A lone arginine, the only basic residue in the site, lay beside the strand where a nanobody met its target, a STAS domain-containing protein. All structures were predicted, and all binding outcomes were computed from them rather than measured.

Target sequence: MPSIATMAETLCALPLDGEIVLDVSALAAPDLSVVQLIHSLRSEATAQGGDVRLSAPAGEALTALLHRGGFTDAMTPDDNAFWFHGVPLQ

Starting nanobody, numbered sequentially: QLQLVESGGGLVQPGGSLRLSCEASGSTSGIIAMAWYRQAPGKQRELVAWIFNSGLIIYADSVKGRFTISRDNAKNTVYLQMNSLRPEDTAIYYCAALEDVDGIPSRHWGKGTPVTVSS

Backbone model:
């Protein structure tokens, strides 16, 4: 399984100054490493003047993971738009 | 050594379709992601799509909905199905693989396969 360090180096090698779309629909069993990778992609894209978005809102499994990891405790409007396309999380 | 061989490029009219293939051979056990990039004349090489072992897929916004990346694990082969092709899709398409060897990542490139979309 690739390490967080390996994934972060992959992000640095990607040209992220444009717009990219992430498809998370094939993630049958997402884990924290995927959430951290997506966070790193968002951060690096913003630093390069680009944008990252999801093709669809996070599904049930990914939403549950975000809750368990505490990512939803202080979610900003930008985070809500990213993960849930603006639909209020309950 | 890891080697990547692309095929399936060619000349196609606007609105047409092509399917690119990239077969990985040699020492493939370290591959954690495969990708397609493209380079149009006079432009920098740009991302088209990545597919990671985790199942995460990344598309450039300009191709989302028209291009689909997929993988055949039994053949160590990644595909790019390109539909609704436009003249701006004209480029040399490069396969890439991200390899992790003992925690050291490296990116490998194929030689490229040309795609021309013109009437």
């Amino acid at each position: 399984m690739p390490s967080i360090a390996t994934m972060a180096e992959t992000l640095c090698a990607l040209p992220l100054d444009g717009e990219i779309v992430l498809d998370v629909s094939a993630l049958a069993a997402p884990d924290l490493s995927v959430v951290q990778l997506i966070h790193s992609l968002r951060s690096e894209a913003t630093a390069q003047g680009g944008d990252v978005r999801l093709s669809a809102p996070a599904g049930e499994a990914l939403t549950a993971l975000l809750h368990r990891g505490g990512f939803t405790d202080a979610m900003t409007p930008d985070d809500n738009a990213f993960w849930f396309h603006g639909v209020p999380l309950q | 050594q890891l080697q990547l061989v692309e095929s399936g490029g060619g000349l196609v009219q606007p609105g047409g379709s092509l399917r690119l293939s990239c077969e990985a051979s040699g020492s493939t056990s370290g591959i954690i992601a495969m990708a397609w990039y493209r380079q149009a004349p006079g432009k920098q090489r740009e991302l088209v799509a990545w597919i990671f072992n985790s199942g995460l897929i990344i598309y450039a916004d300009s191709v989302k909905g028209r291009f689909t990346i997929s993988r055949d694990n039994a053949k160590n082969t990644v595909y790019l199905q390109m539909n609704s092709l436009r003249p701006e899709d004209t480029a040399i398409y490069y396969c890439a693989a991200l390899e992790d060897v003992d925690g050291i990542p490296s990116r490998h490139w194929g030689k490229g396969t040309p795609v021309t979309v013109s009437s």

In the starting model, binder Ile57, Tyr59 and Asp61 formed backbone hydrogen bonds with target Asp23, Val21 and Glu19, respectively. Asp61 also made a salt bridge with that arginine, Arg53, while the binder's CDR3 rested on target Thr6 and Thr10 in a helix. Each mutant was made from and compared with the best design so far, called the working design.

The first mutant combined I57E and Y59V at strand-pairing positions, where Ile57 also leaned on target Asp23. It was flagged for a predicted loss of affinity. No reliable binding pose emerged. Glutamate may have repelled Asp23, but its effect could not be separated from that of Y59V.

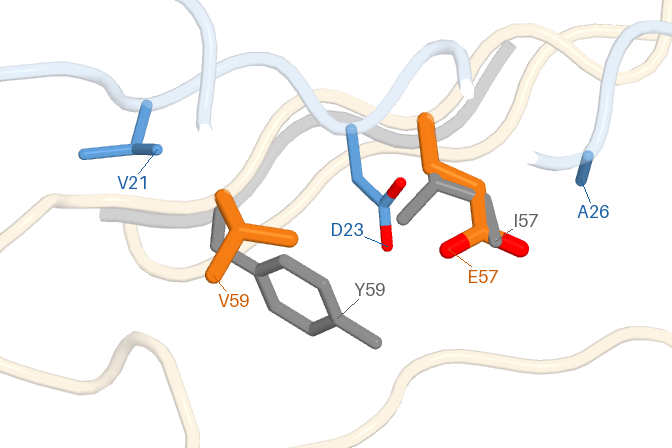
I57E and Y59V near target Val21, Asp23 and Ala26, with old side chains gray, new ones orange and target residues blue. Only one of the repeated predictions is pictured each time, with dashes for its possible hydrogen bonds; a bond that most other predictions lack is treated as absent in the text.

S54Y replaced a CDR2 serine that grazed target Leu27 and Val34. The computed verdict was neutral for binding. Tyrosine only skimmed target Ala26, Leu27 and Ala28, apparently burying little of its ring.

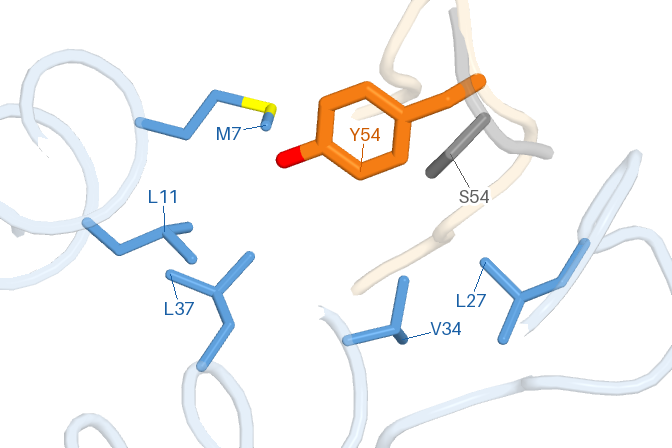
S54Y near target Leu27, Val34 and Leu37.

R107L removed a CDR3 arginine that hydrogen-bonded to the backbone of target Ala13. The mutant was predicted to be far better able to bind and became the working design. Leu107 touched target Leu14 only lightly, but contacts shifted elsewhere. Binder Tyr37 moved from target Pro15 to Leu14, and binder Trp50 from Leu14 to Leu11. Binder Pro105 gained target Pro2, while binder Leu98 lost target Thr10. Replacing a long, charged side chain probably let the binder settle better against this hydrophobic patch.

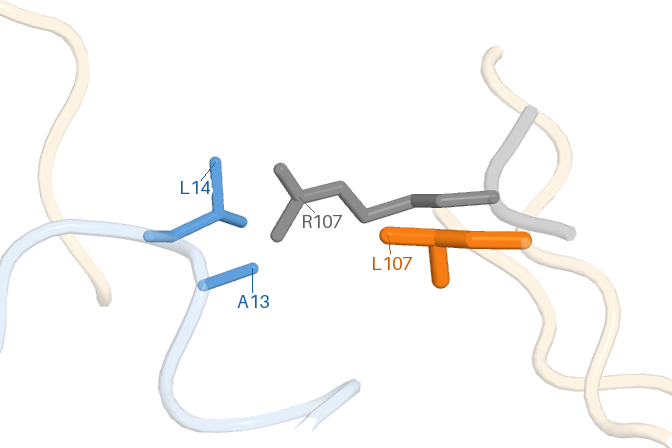
R107L near target Ala13 and Leu14.

G55Q and I58M changed a glycine close to target Asp23, Ala26 and Leu27 and an isoleucine packed against target Ile20 and Leu22. Predicted affinity roughly equalled that of the working design, and neither was kept. Gln55 made only glancing contacts, while Met58 held the old partners and reached target Leu41. Gains here and nearby may have been offset as binder Trp50 and Phe52 lost target Leu11.

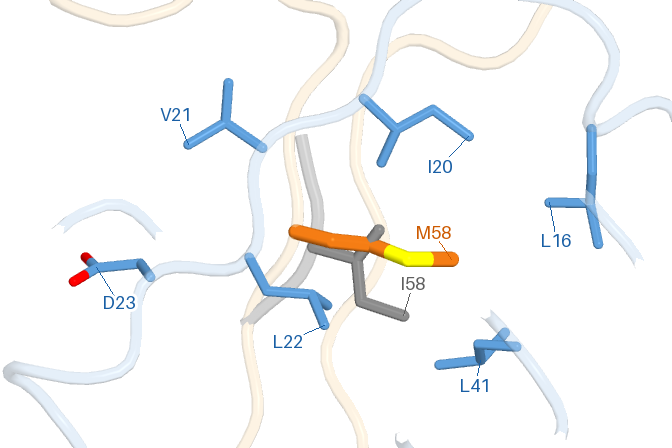
I58M near target Ile20, Leu22 and Leu41.

I57L altered the residue that lay against target Asp23 and bonded to its backbone. Versus the working design, this was the stronger predicted binder, and it was carried forward. Leucine made the same contacts, which left the gain unexplained.

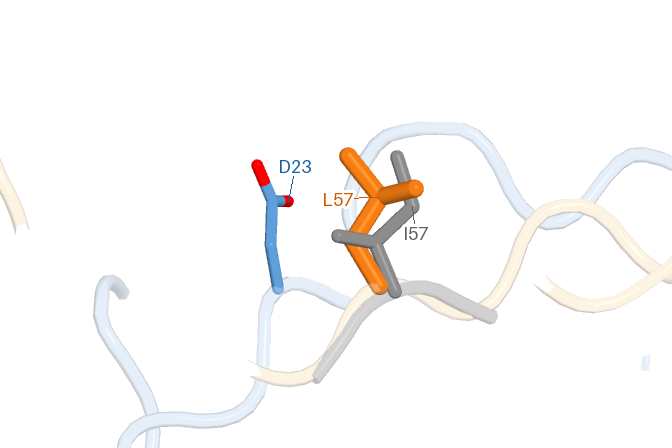
I57L beside target Asp23.

P105L replaced a CDR3 proline seated on target Pro2, Thr6 and Thr10. Modelling flagged a loss of affinity. Leucine traded Pro2 for target Met7, while binder Ile32, Trp50 and Asp100 lost their respective contacts with target Pro2, Leu11 and Met1. The rigid proline may have shaped CDR3 to fit the target's N-terminal end.

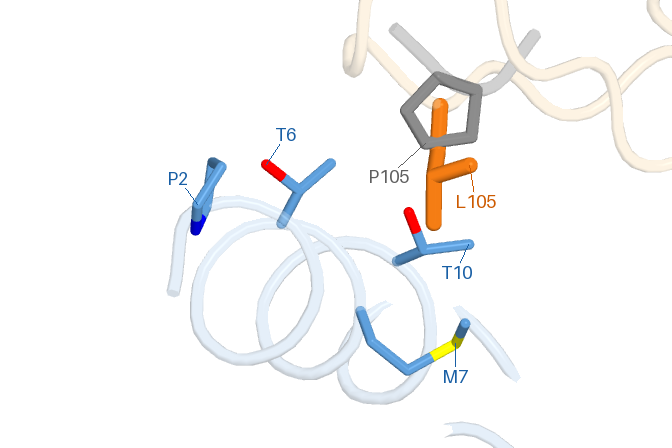
P105L near target Pro2, Thr6, Met7 and Thr10.

S54N changed the serine now loosely touching target Ala26, Leu27 and Ala28. It was computed to be neutral for binding and was not retained. Asparagine packed against Leu27 and formed a backbone hydrogen bond with Ala28, gains perhaps cancelled by the cost of stripping water from its amide.

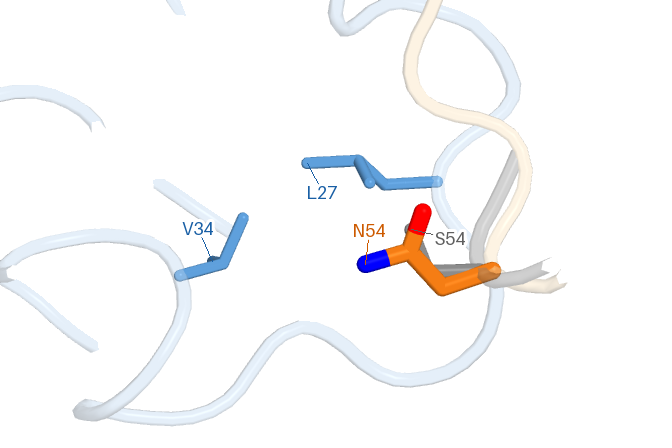
S54N near target Leu27 and Val34.

L56V and P105S altered a leucine that brushed target Asp23, Val24, Leu27 and Leu37, along with the proline on target Pro2, Thr6 and Thr10. The pair was expected to leave the nanobody less able to bind. Val56 nestled against target Val24, Val34 and Leu37, but Ser105 kept only Thr10, and binder Leu57 lost its packing against Asp23. Losing the proline was a plausible cause, although neither mutation was tested alone.

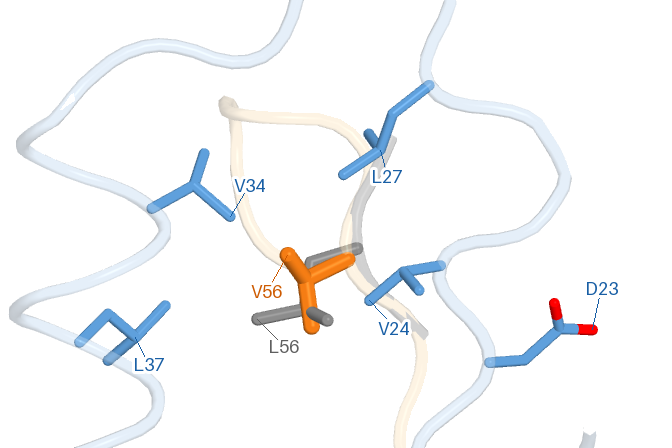
L56V near target Val24, Val34 and Leu37.

S54L and L56K replaced the serine beside target Ala26 to Ala28 and the leucine near target Val24, Leu27 and Leu37. Predicted affinity trailed far behind that of the working design. The complex could not be modelled with confidence. Lysine's charge may have been costly among those nonpolar residues, though S54L could have contributed.

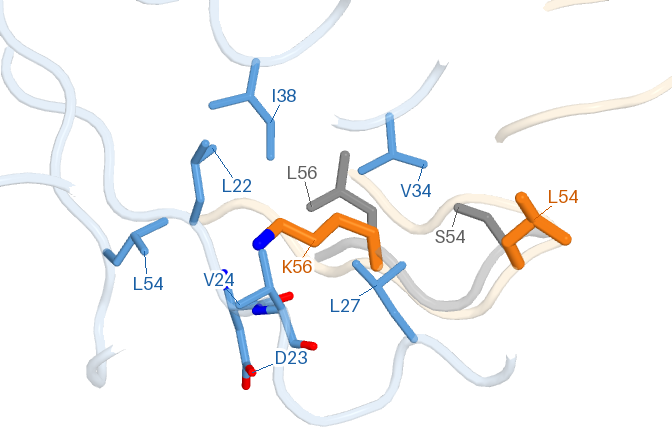
L56K and S54L laid onto the earlier design's pose, near target Leu22, Val24, Leu27 and Val34.

I58D exchanged the isoleucine resting on target Ile20 and Leu22. Against the working design, this was predicted to be a much weaker binder. It had no dependable pose, probably because burying a carboxylate between hydrophobic side chains left its charge without water or a partner.

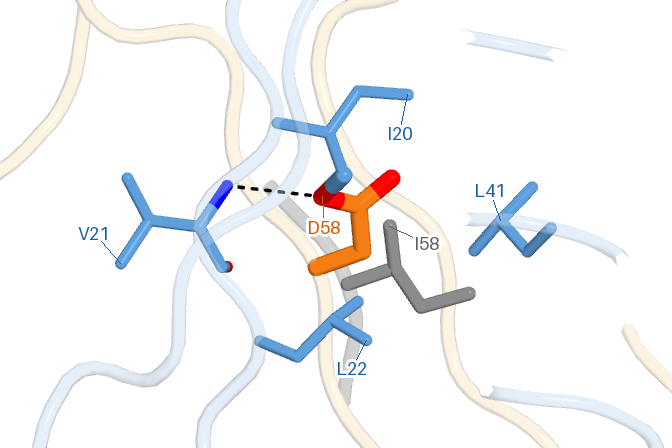
I58D near target Ile20, Leu22 and Leu41.

G103N added a side chain to a CDR3 glycine that skirted target Met1, Pro2 and Ser3. The prediction indicated little change in affinity, and the glycine stayed. Asparagine lay against Met1 and hydrogen-bonded to its backbone, but binder Ile32 lost Pro2, possibly an even trade.

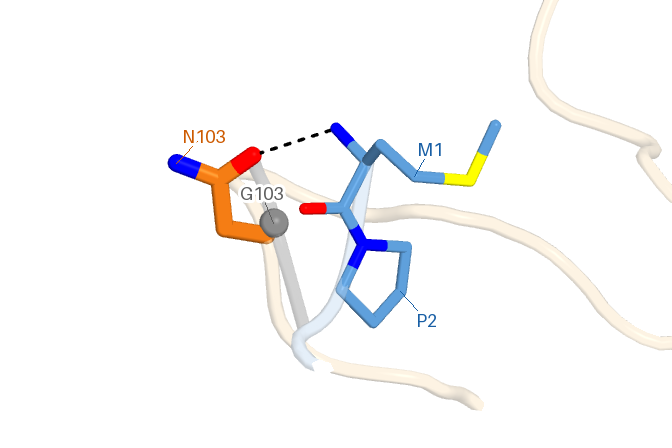
G103N near target Met1 and Pro2.

G103I and L107Y changed the same glycine and the leucine that by now packed against target Leu14. The pair was computed to destabilize binding. Ile103 merely grazed target Thr6, while Tyr107 kept Leu14 and added packing and a hydrogen bond at target Thr10. Binder Ile32 and Asp100 lost their hold on the target's N-terminus, suggesting that one or both larger side chains had displaced the binder's loops.

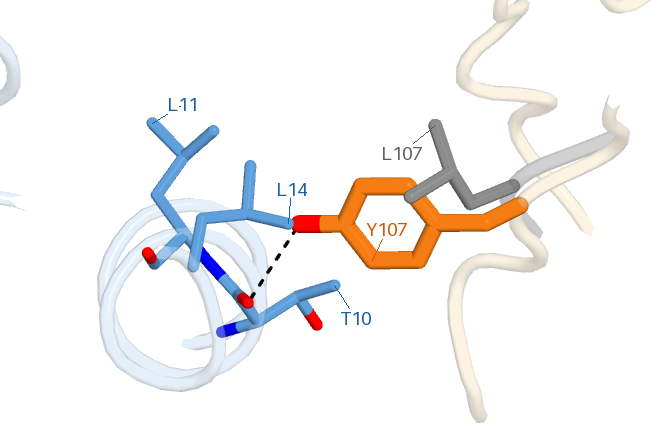
L107Y near target Thr10, Leu11 and Leu14.

P105K replaced the proline on target Pro2, Thr6 and Thr10. The mutant was modelled as less able to bind. Lysine contacted target Met7 and Thr10, while binder Tyr37 and Trp50 slipped back to their starting partners, target Pro15 and Leu14. This again suggested that proline helped seat the binder on the helix.

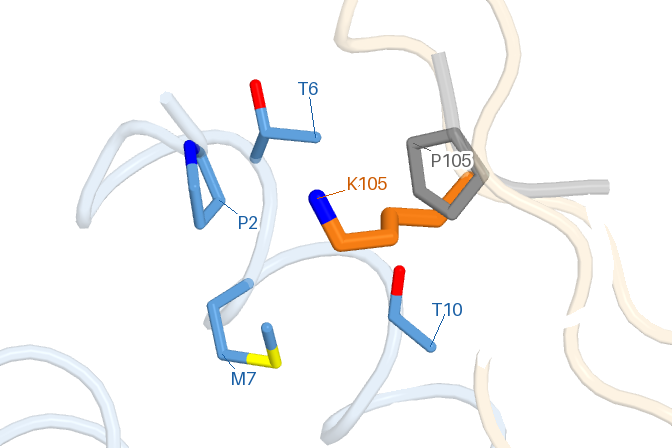
P105K near target Pro2, Thr6, Met7 and Thr10.

G55L changed the CDR2 glycine bordering target Asp23, Ala26 and Leu27. Its computed affinity fell far below that of the working design. Leucine packed against Leu27, but binder Tyr37 and Trp50 again reverted, and binder Asp100 lost its bond to target Met1. Because glutamine had been tolerated here alongside I58M, leucine's branched shape may have mattered more than the loss of glycine.

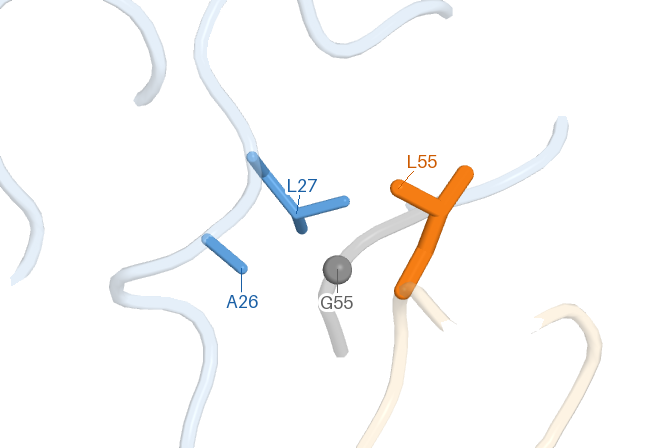
G55L near target Ala26 and Leu27.

G103D altered the glycine near target Met1, Pro2 and Ser3. The mutant was predicted to bind about as well as the working design and was set aside. Like asparagine, aspartate contacted Met1 and bonded to its backbone, suggesting that holding this probably flexible chain end was worth little.

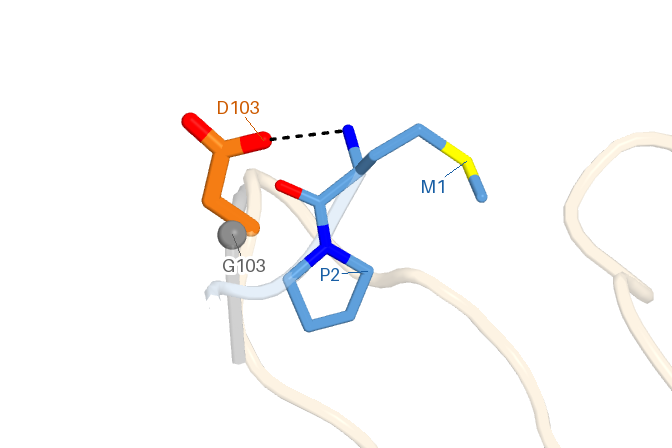
G103D near target Met1 and Pro2.

L57K and Y59L changed the residues paired with target Asp23 and Val21. The prediction flagged a drop in affinity. The backbone bonds survived and binder Lys64 gained target Ser55, but Lys57 neither packed against Asp23 nor formed a salt bridge with it. Either that lost packing or the missing aromatic ring at position 59 could have been responsible.

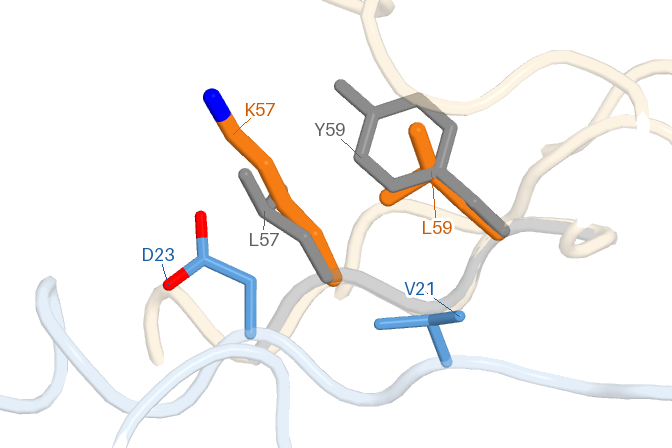
L57K and Y59L near target Val21 and Asp23.

L56I and I58Y replaced the leucine near target Val24 and Leu37 and the isoleucine on target Ile20 and Leu22. The computed verdict was strongly destabilizing for binding. No trustworthy pose was found. Tyrosine may have been too large and rigid for a space that had accepted methionine, although L56I could not be excluded.

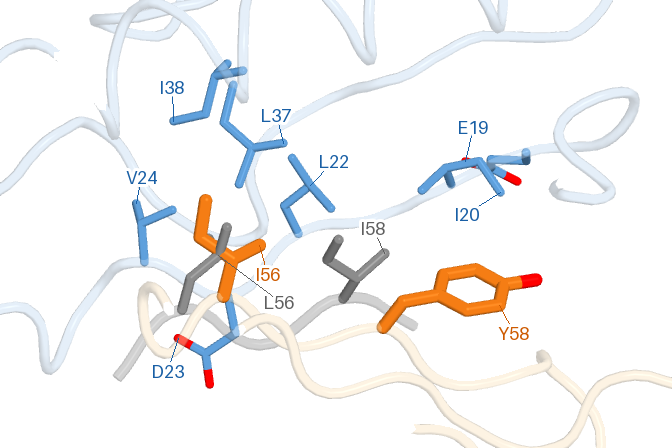
L56I and I58Y near target Ile20, Leu22, Val24 and Leu37.

G103W substituted tryptophan for the glycine at the target's N-terminus. It was expected to leave the nanobody about as able to bind and was not adopted. The ring lay on target Met1 and Pro2, where nonpolar contact seemed no more useful than polar contact.

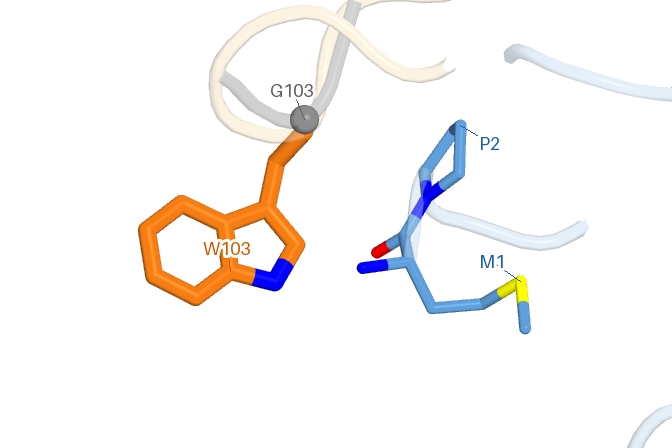
G103W near target Met1 and Pro2.

S54F and Y59F changed the serine skimming target Ala26 to Ala28 and the tyrosine paired with target Val21. Predicted affinity exceeded that of the working design, and both were kept. Phe54 packed against target Leu27 and Val34 and formed a backbone hydrogen bond with Ala28, while Phe59 preserved the strand pairing. Burial of the new ring was a plausible reason, and tyrosine's hydroxyl may have prevented the same fit in S54Y. Neither mutation was isolated, however, so the credit belonged to the pair.

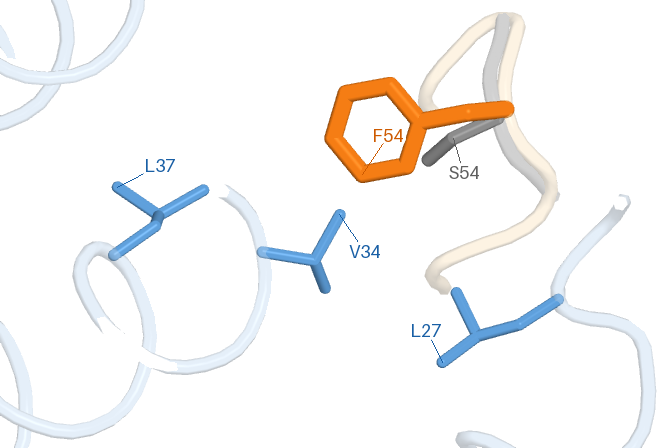
S54F near target Leu27, Val34 and Leu37.

The best design overall carried S54F, I57L, Y59F and R107L. It had a confidently modelled interface and was predicted to bind far better than the starting nanobody.

Final sequence: QLQLVESGGGLVQPGGSLRLSCEASGSTSGIIAMAWYRQAPGKQRELVAWIFNFGLLIFADSVKGRFTISRDNAKNTVYLQMNSLRPEDTAIYYCAALEDVDGIPSLHWGKGTPVTVSS

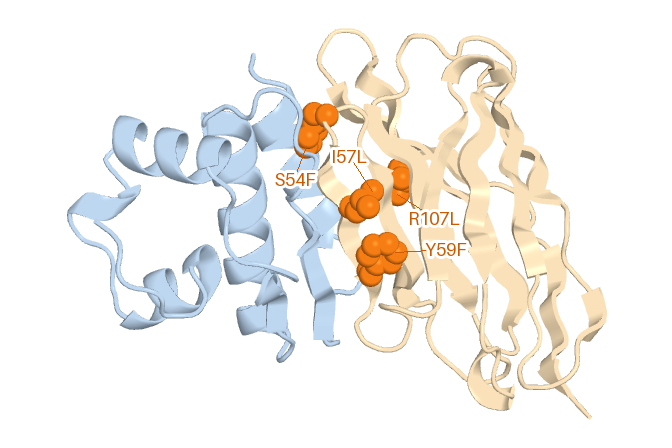
The final complex, with the target pale blue, the binder pale orange and side chains that differ from the start as orange spheres.

Overall, the predictions favored a binder that paired its backbone with target Glu19, Val21 and Asp23 and covered the neighboring hydrophobic surface. Along the strand, they favored binder Leu57, a nonpolar isoleucine or methionine at 58 against target Leu22, and phenylalanines at 54 and 59 together, the former covering target Leu27 and Val34. Binder Asp61 retained its salt bridge with target Arg53, although it was never varied. On the helix side, they favored proline at binder position 105 against target Thr6 and, most strongly, leucine over arginine at 107 beside target Leu14, with binder Tyr37 and Trp50 on target Leu14 and Leu11. Extra contacts from binder position 103 brought no predicted benefit. The models disfavored aspartate at 58, leucine at 55 and replacement of Pro105. On the weaker evidence of paired mutations, they also disfavored charge at binder positions 56 and 57, tyrosine at 58 or 107, and loss of the aromatic ring at 59.